# Substitutions in a minibinder against CDP-6-deoxy-delta-3,4-glucoseen reductase

The starting design is a helical minibinder of 94 residues that lays its second and third helices across strands and loops of its target, CDP-6-deoxy-delta-3,4-glucoseen reductase from Pseudomonadota. All structures and binding effects described here are computed, not measured.

Target: MSYKVELRPSGHSFEVGESEAILAAGLAQHVNLPYGCRMGTCCSCRGKVISGEVDLGNAHLAYLPQKARDEGYALLCQAHALSDLVIEIEELPELAEPQAMPGIVKDVRRLADDVILLHVRLPLHLNLRFAAGQYVDLLLPGGVRRSYSIANPPKTSGVIDLEFHIRHMPGGLFTDRLFGGIQPREKIQLEGPLGTFFLRASPKPALMLASGTGYAPIRSILMDILARESTRAFKLYWGGRRPKDIYAADEVRALEAQYPNFEFVPVVSDALPEDRWDGRTGLVHRAAMADYPDLSGWQVYACGAPAMIDAARKDFTAHCALPESEFLSDAFVSRADLAREAV

Starting design: STEEDNEEAREQIRKIVEEELEDVVDQAEEVINNGSDDPEELAEERKEKSESPQELYDKLWAIIFNLDITDEEILDQLDALLDLLEELYEKVRQ

In silico complex, binder last:
């Protein structure tokens, strides 16, 4: 049994089986729907069901609250059709199809006490094309998958080098190995490019928020767009507990010095006296609100901790007039976050 | 065994270096240095001549991927050859 899904505002349509996730059906039929985690633990695939009935599946209440469910929203990665549907959702330009890729670790470097740069080299014939901000899946033993954002910029001709910023999650199968011993020339299986966290075409200024390794996809975006765009304004607010958590501040300051249309604001919430911090303090999204009380003409791109993203989405839309459609995000959900939600 | 893989890698590298590398480098350098004056003809020449460095790169890359190499001297040689071929590939195709 299958149902028809009609999309608005485009009028495009596709078929979905009664046991098939709506997102998966659309992507398989080459409808470029937005997505991030594909596990019901982010908002990226959220659409509004205008007509018809859905089973909401395993959408986490933190990312699809009861109010949103009552208003007809669904996370399309988890939702199943119970009838023909009409869904209002953003559609995206054509993206490269995900492919399986063998890789060899070329280098492993410490960026911070708890952050490693992993450099993977691909065979030259792949010449991977991706949109800055996308991620790849690392395919680990035992059928385990881990998603990491590509931190280096794309090239028009494609790339064979992929860089990832990986935070140590104690007890994590892959990250414990990276932090316990470096394995240059280790073999890795990858799949990608994946995700739809990337810069949208727009003349609007872009406000970017990062926490932790949420800098990685933003680095890809900034290094790509600042080389090509001289008039559109870009602002990066990067938050950490202590100054050392903003582990690439010197790199970002160099970009700021090179590109007049780019501004960098590091924000620290829990500096110690020995840090001698004299910059911005508090929560990163609140520092941005103090500088930009009116975001009605802006786009916002937020990446990192779910708590930072949730706070920014709520406060920017409620207090800064940011249209909800102009808030784009990529949440890095930890196992601890998922366990708390399950209780 | 890993020593069997080290010996297999040495043999594959030797074969590539002795039998293929010089011709690939010479043909690529010929286009870089003496390519056609016609822009359309030059672009086609460069596309064609970049295929051989790419193929040789991927052969060497596959030695690292498919074999369990532990000899650092072999790995250093492979890294040097891969760097050479990547540079040659990029120079040929601009």
């Amino acid at each position: 049994m299958s149902y028809k899904v009609e999309l608005r505002p485009s009028g495009h349509s596709f078929e979905v089986g009664e046991s098939e996730a709506i997102l998966a059906a659309g992507l398989a039929q080459h409808v470029n729907l937005p997505y991030g985690c594909r596990m019901g633990t982010c908002c990226s695939c959220r659409g509004k069901v205008i007509s018809g009935e859905v089973d909401l599946g395993n959408a986490h209440l933190a990312y699809l609250p009861q109010k949103a469910r009552d208003e007809g929203y669904a996370l399309l990665c988890q939702a199943h059709a119970l009838s023909d549907l009409v869904i209002e959702i953003e559609e995206l330009p054509e993206l490269a199809e995900p492919q399986a890729m063998p890789g060899i670790v070329k280098d492993v470097r410490r960026l911070a006490d708890d952050v490693i740069l992993l450099h993977v080299r691909l065979p030259l014939h792949l010449n991977l094309r991706f949109a800055a901000g996308q991620y790849v899946d690392l395919l680990l033993p035992g059928g385990v998958r881990r998603s990491y954002s590509i931190a280096n910029p794309p090239k028009t001709s494609g790339v064979i080098d992929l860089e990832f910023h990986i935070r140590h999650m104690p007890g994590g199968l892959f990250t414990d190995r990276l932090f316990g011993g470096i394995q240059p020339r280790e073999k890795i299986q990858l799949e990608g490019p994946l995700g739809t966290f990337f810069l949208r075409a727009s003349p609007k200024p872009a406000l970017m928020l990062a926490s932790g390794t949420g800098y990685a996809p933003i680095r890809s975006i900034l290094m790509d767009i600042l080389a090509r765009e001289s008039t559109r304004a870009f602002k990066l607010y990067w938050g950490g507990r202590r100054p050392k958590d903003i582990y690439a501040a010197d790199e970002v300051r160099a970009l700021e010095a090179q590109y007049p249309n780019f501004e960098f604001v590091p924000v620290v919430s829990d500096a110690l006296p020995e840090d001698r911090w004299d910059g911005r303090t508090g929560l990163v999204h609140r520092a941005a609100m103090a500088d930009y009380p009116d975001l009605s003409g802006w786009q916002v791109y937020a990446c990192g901790a779910p708590a930072m993203i949730d706070a920014a989405r709520k406060d920017f839309t409620a207090h800064c007039a940011l249209p909800e459609s102009e808030f784009l995000s990529d949440a890095f959900v930890s196992r601890a976050d998922l366990a708390r939600e399950a209780v | 065994s890993t020593e069997e893989d080290n010996e297999e890698a040495r043999e594959q590298i030797r074969k590539i270096v002795e039998e293929e590398l010089e011709d690939v480098v010479d043909q690529a350098e010929e286009v870089i240095n003496n390519g056609s004056d016609d822009p359309e003809e030059l672009a086609e020449e460069r596309k064609e001549k970049s295929e051989s460095p790419q193929e040789l790169y991927d052969k060497l890359w596959a030695i690292i991927f498919n074999l369990d190499i532990t000899d650092e001297e072999i790995l250093d040689q492979l890294d040097a050859l891969l760097d050479l071929l990547e540079e040659l590939y990029e120079k040929v195709r601009q």

Residues numbered above 100 belong to the target, and the rest to the binder. On helix 2, W61 covers a largely nonpolar patch formed by P102, G103, I104, L122 and P123, with I64 and F65 alongside, while Q54, Y57 and D58 gather around L124 and H125. On helix 3, D79 forms a salt bridge with R185, and E86 another with R121. Each mutant is made from and compared with the baseline, the best design so far.

1. R93K exchanges one basic residue for another near the end of helix 3, where the arginine hydrogen-bonds to the target's S157. The model estimates that the substitution does not change binding. The lysine finds no lasting partner, which suggests that this hydrogen bond contributes little.

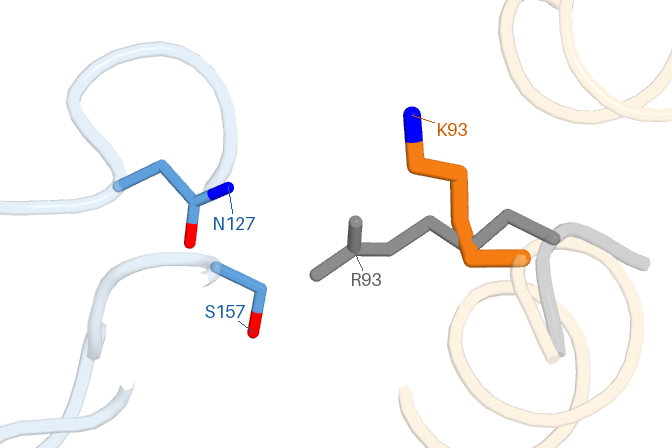
R93K near target residues N127 and S157, with the old side chain gray, the new one orange and the target's residues blue. Dashes in these pictures mark polar contacts in a single prediction; the description keeps to bonds found in a majority of the models.

2. D58Y replaces a helix 2 aspartate that rests against P123, L124 and H125, hydrogen-bonding to the backbone of the latter two and to the histidine side chain. The predicted interaction suffers, and D58 stays. The tyrosine retains only a contact with H125. A bulky ring probably cannot reproduce the way a compact carboxylate accepts hydrogen bonds here.

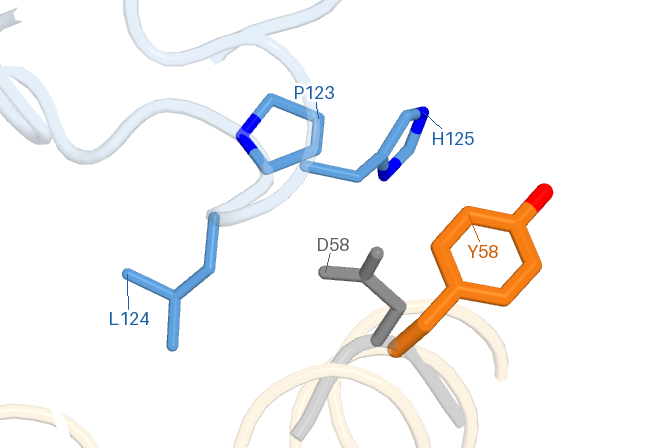
D58Y with the target's P123, L124 and H125.

3. Y89P puts proline into helix 3 in place of a tyrosine that touches L124 and hydrogen-bonds to N127. The substitution makes computed binding no different. Both contacts disappear, but D79 gains a salt bridge to R121 and E86 one to K106. These may offset the loss and any strain that proline places on the helix.

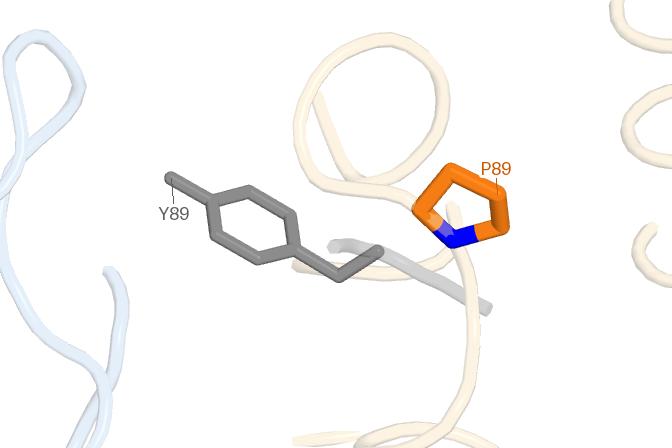
Y89P, with the old binder superimposed on the new pose.

4. L67V shortens a residue in the loop between helices 2 and 3, whose backbone hydrogen-bonds to K187. With valine, the modelled hold on the target is unchanged. The new residue only grazes K187, so the backbone bond appears dispensable.

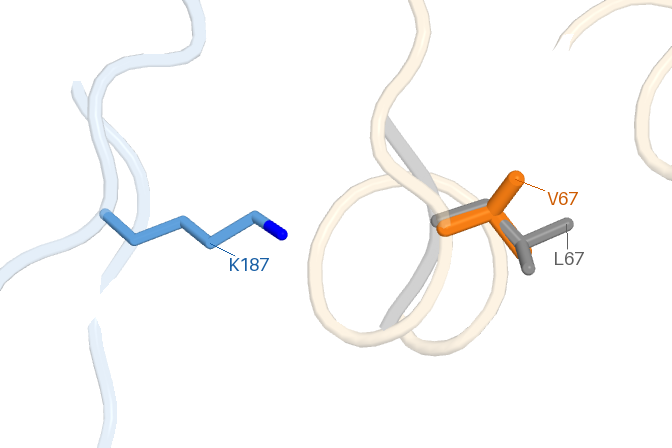
L67V beside the target's K187.

5. D68K reverses the charge of the next loop residue, which has only marginal contact with K187. The mutant should bind about as well as the baseline. The lysine makes no persistent contact, and the position is probably too peripheral for its charge to matter.

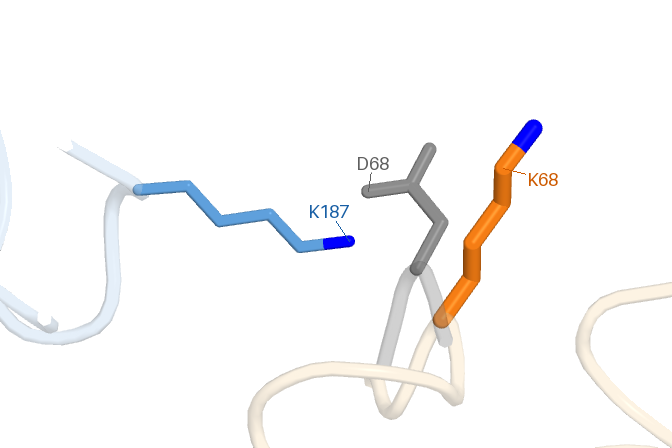
D68K beside the target's K187.

6. E72H removes an acid early in helix 3 that just brushes R185. The model finds essentially no change in binding. Histidine meets R185 just as lightly, suggesting that there is little interaction here to lose.

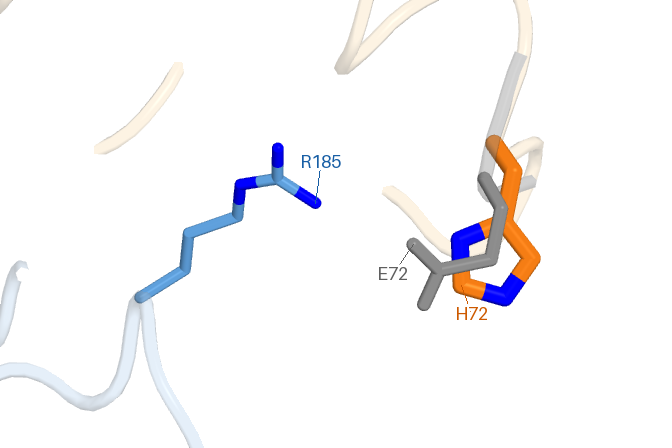
E72H beside the target's R185.

7. W61T puts a small side chain in place of the tryptophan that spans the nonpolar patch and hydrogen-bonds to the backbone of R121. The predicted interaction is unaffected. Threonine reaches only I104, while elsewhere I64 gains a backbone hydrogen bond to K187, L82 meets R121 and E86 pairs with K106. Compensation is possible, but the contacts do not fully explain why so large a loss is tolerated.

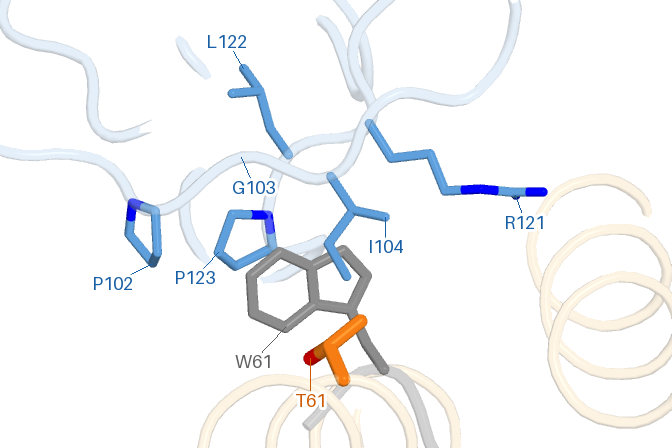
W61T among the target's P102, G103, I104, R121, L122 and P123.

8. L67A trims the loop leucine, bonded through its backbone to K187, to a methyl side chain. This is expected to make binding no different, and the starting design remains the baseline. Alanine preserves the hydrogen bond. Taken with L67V, the result implies that the leucine side chain adds little.

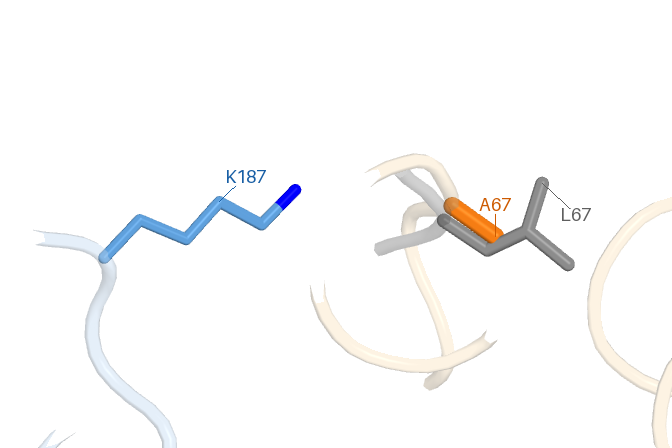
L67A beside the target's K187.

9. K49A replaces a helix 2 lysine that has no sustained contact with the target. The mutant should bind more avidly than the baseline, and it is carried forward. Alanine also stays clear of the target. Elsewhere Q54 bonds to N127, L82 settles against R121 and E86 pairs with K106, while Y57 loses its bond to R121 and D58 its packing against H125. Several of these shifts also occur in neutral mutants, so they do not clearly explain the gain. Alanine may stabilize the helix, or the removal of a positive charge may suit this basic site.

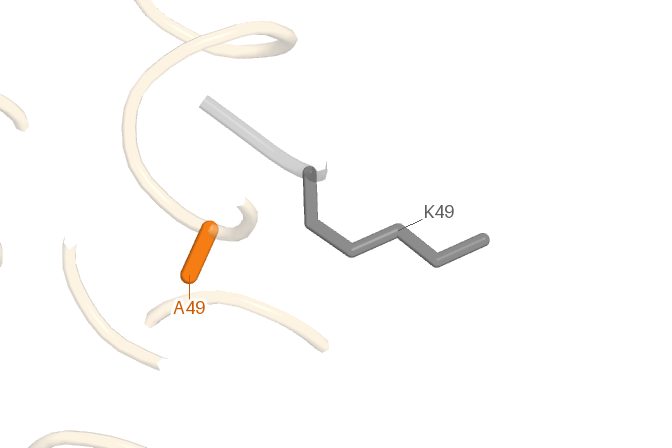
K49A on helix 2 of the binder.

10. L82R introduces a positive charge in helix 3, where the leucine now lies against the target's R121. The predicted hold loosens greatly, and L82 is retained. The arginine makes no stable contact, and the links from Q54 to N127, W61 to the R121 backbone and E86 to K106 are lost. Leucine can rest on the aliphatic stem of R121, whereas a second arginine is probably repelled.

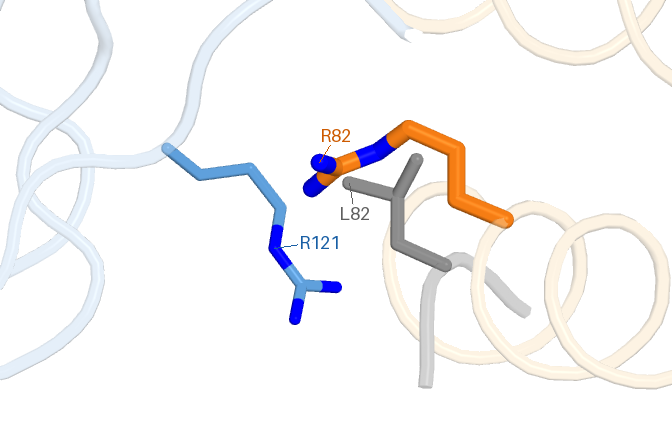
L82R beside the target's R121.

11. P53L replaces a helix 2 proline that does not steadily engage the target. The model estimates that binding improves, and K49A+P53L becomes the baseline. Leucine only skims L124. Q54 loses its bond to N127, and E86 no longer sits close to the like-charged D161. So light a new contact hardly explains the gain, which may owe more to freeing the backbone from proline's constraints.

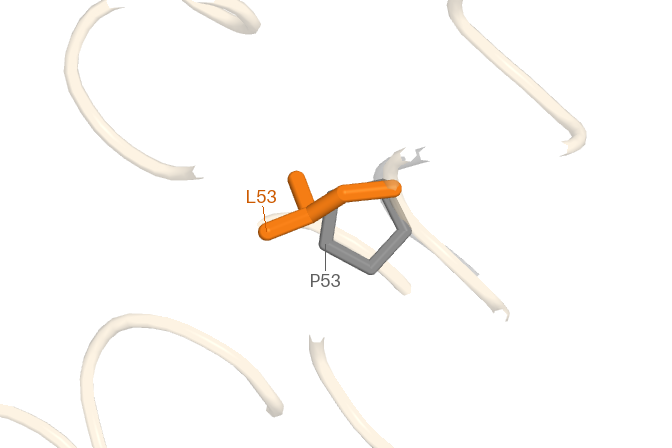
P53L on helix 2 of the binder.

12. Y57N puts a small amide in place of a helix 2 ring that leans on L124. The computed interaction benefits, and the substitution joins the baseline. Asparagine still touches L124 and also hydrogen-bonds to its backbone, while neighboring D58 gives up its contacts with P123 and L124. W61 and E86 gain packing against R121, and the I64 backbone bonds to K187. The shorter side chain seems to take over part of the aspartate's role and may let the helices seat better.

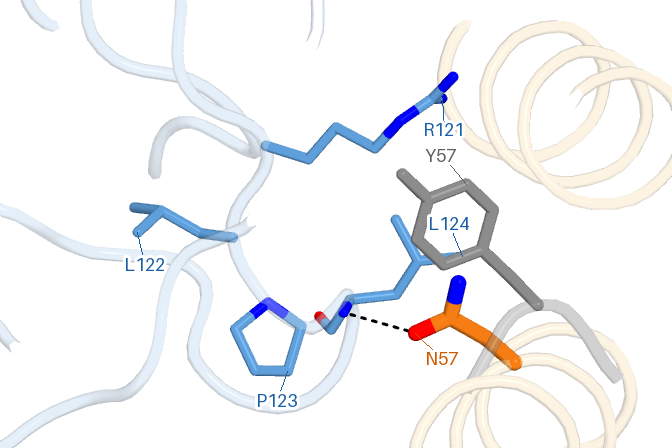
Y57N with the target's R121, L122, P123 and L124.

13. E86L removes the charge of a helix 3 glutamate that forms salt bridges with K106 and R121 and lies against R121 and I160. The substitution makes predicted binding weaker and is not kept. Leucine preserves the packing but cannot form the bridges. The ion pairs of D83 with R121 and E90 with K155 also lapse, as does the contact of L82 with R121. The carboxylate probably helps position this stretch of helix.

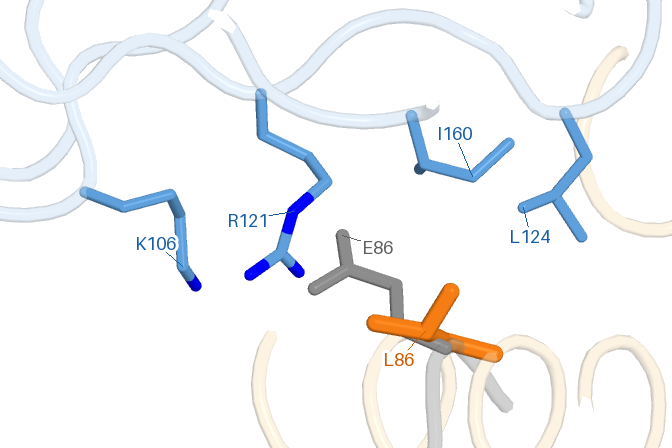
E86L among the target's K106, R121, L124 and I160.

14. E90F replaces the glutamate one turn farther along, which pairs with K155 and touches I160. The modelled hold stays about the same, so the baseline stands. Phenylalanine has only a glancing contact with K155, but the binder's R93 is no longer close to that lysine. Relief of this repulsion may balance the lost salt bridge.

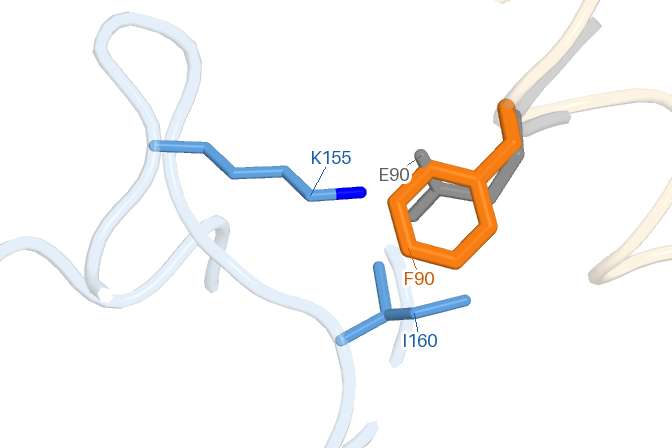
E90F with the target's K155 and I160.

15. F65Y adds a hydroxyl to the helix 2 ring that sits against P102, I104 and K187. This mutant is expected to bind much as the baseline does and is not carried forward. Tyrosine keeps those contacts and adds hydrogen bonds to Q189 and the backbones of G103 and I188. The new bonds may merely repay the cost of taking polar groups out of water.

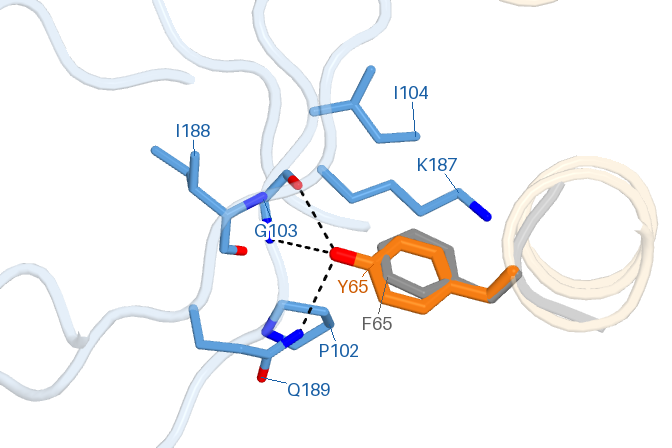
F65Y among the target's P102, G103, I104, K187, I188 and Q189.

16. W61F reduces the size of the ring that now covers both the nonpolar patch and R121. The model estimates no appreciable change in binding, and tryptophan stays. Phenylalanine reaches all the same residues except G103. Since threonine is also tolerated in the starting design, the position appears undemanding despite its broad footprint.

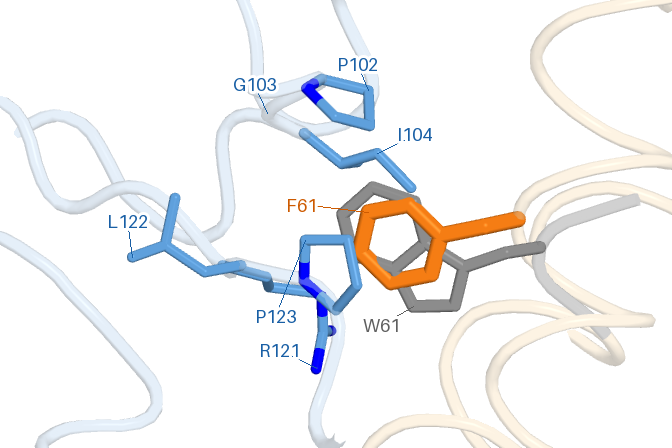
W61F among the target's P102, G103, I104, R121, L122 and P123.

17. F65E puts an acid in place of the ring that contacts P102, I104 and K187. The predicted interaction is unaffected, and the baseline is kept. Glutamate makes only faint contact with P102 and K187. Attraction to the basic surroundings might offset the lost packing, although this result and F65Y together may simply mean that the position contributes little.

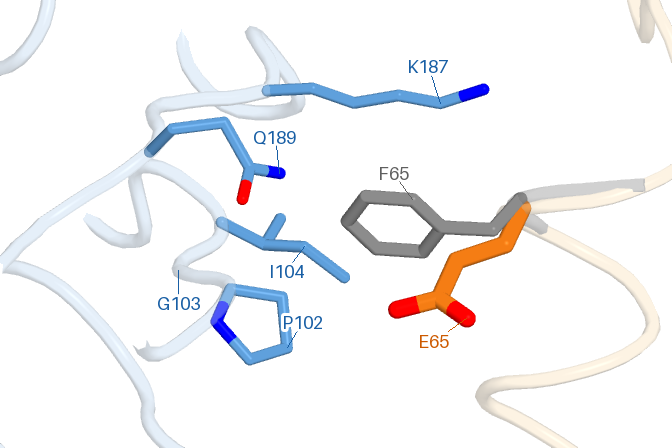
F65E among the target's P102, G103, I104, K187 and Q189.

The best design is K49A+P53L+Y57N. It is predicted to bind far better than the starting design, and its interface is modelled with confidence.

Final design: STEEDNEEAREQIRKIVEEELEDVVDQAEEVINNGSDDPEELAEERKEASESLQELNDKLWAIIFNLDITDEEILDQLDALLDLLEELYEKVRQ

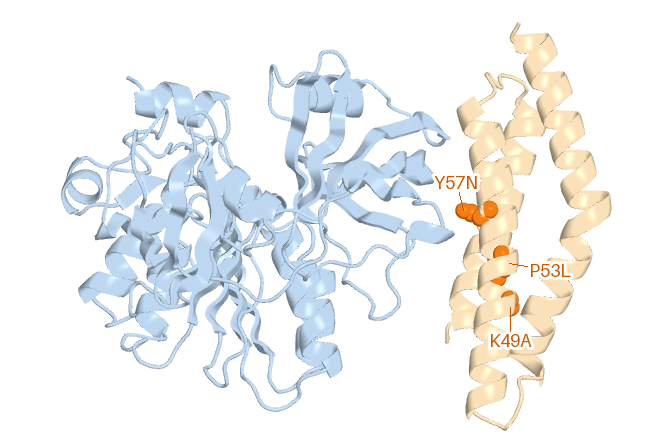
The final complex, with the target pale blue, the binder pale orange and the side chains that differ from the start as orange spheres.

Against this target, the predictions favor an acidic helix 3 facing the basic side chains. E86, bridging K106 and R121, has the clearest support, together with a nonpolar L82 against R121. In the final model D83 also pairs with R121, and E72, D76 and D79 with R185, although their individual value is not established. On helix 2, the predictions favor short polar side chains, N57 and D58, that hydrogen-bond to the L124 backbone and H125. They also prefer alanine to lysine at 49 and leucine to proline at 53, both with little or no direct contact.

W61 and F65 cover the nonpolar patch, yet each tolerates quite different replacements, and single substitutions at 67, 68, 72, 89, 90 and 93 are likewise neutral. The changes to avoid, by these predictions, are a bulky ring at 58, a nonpolar replacement for the acid at 86 and, above all, a positive charge at 82 beside the target's R121.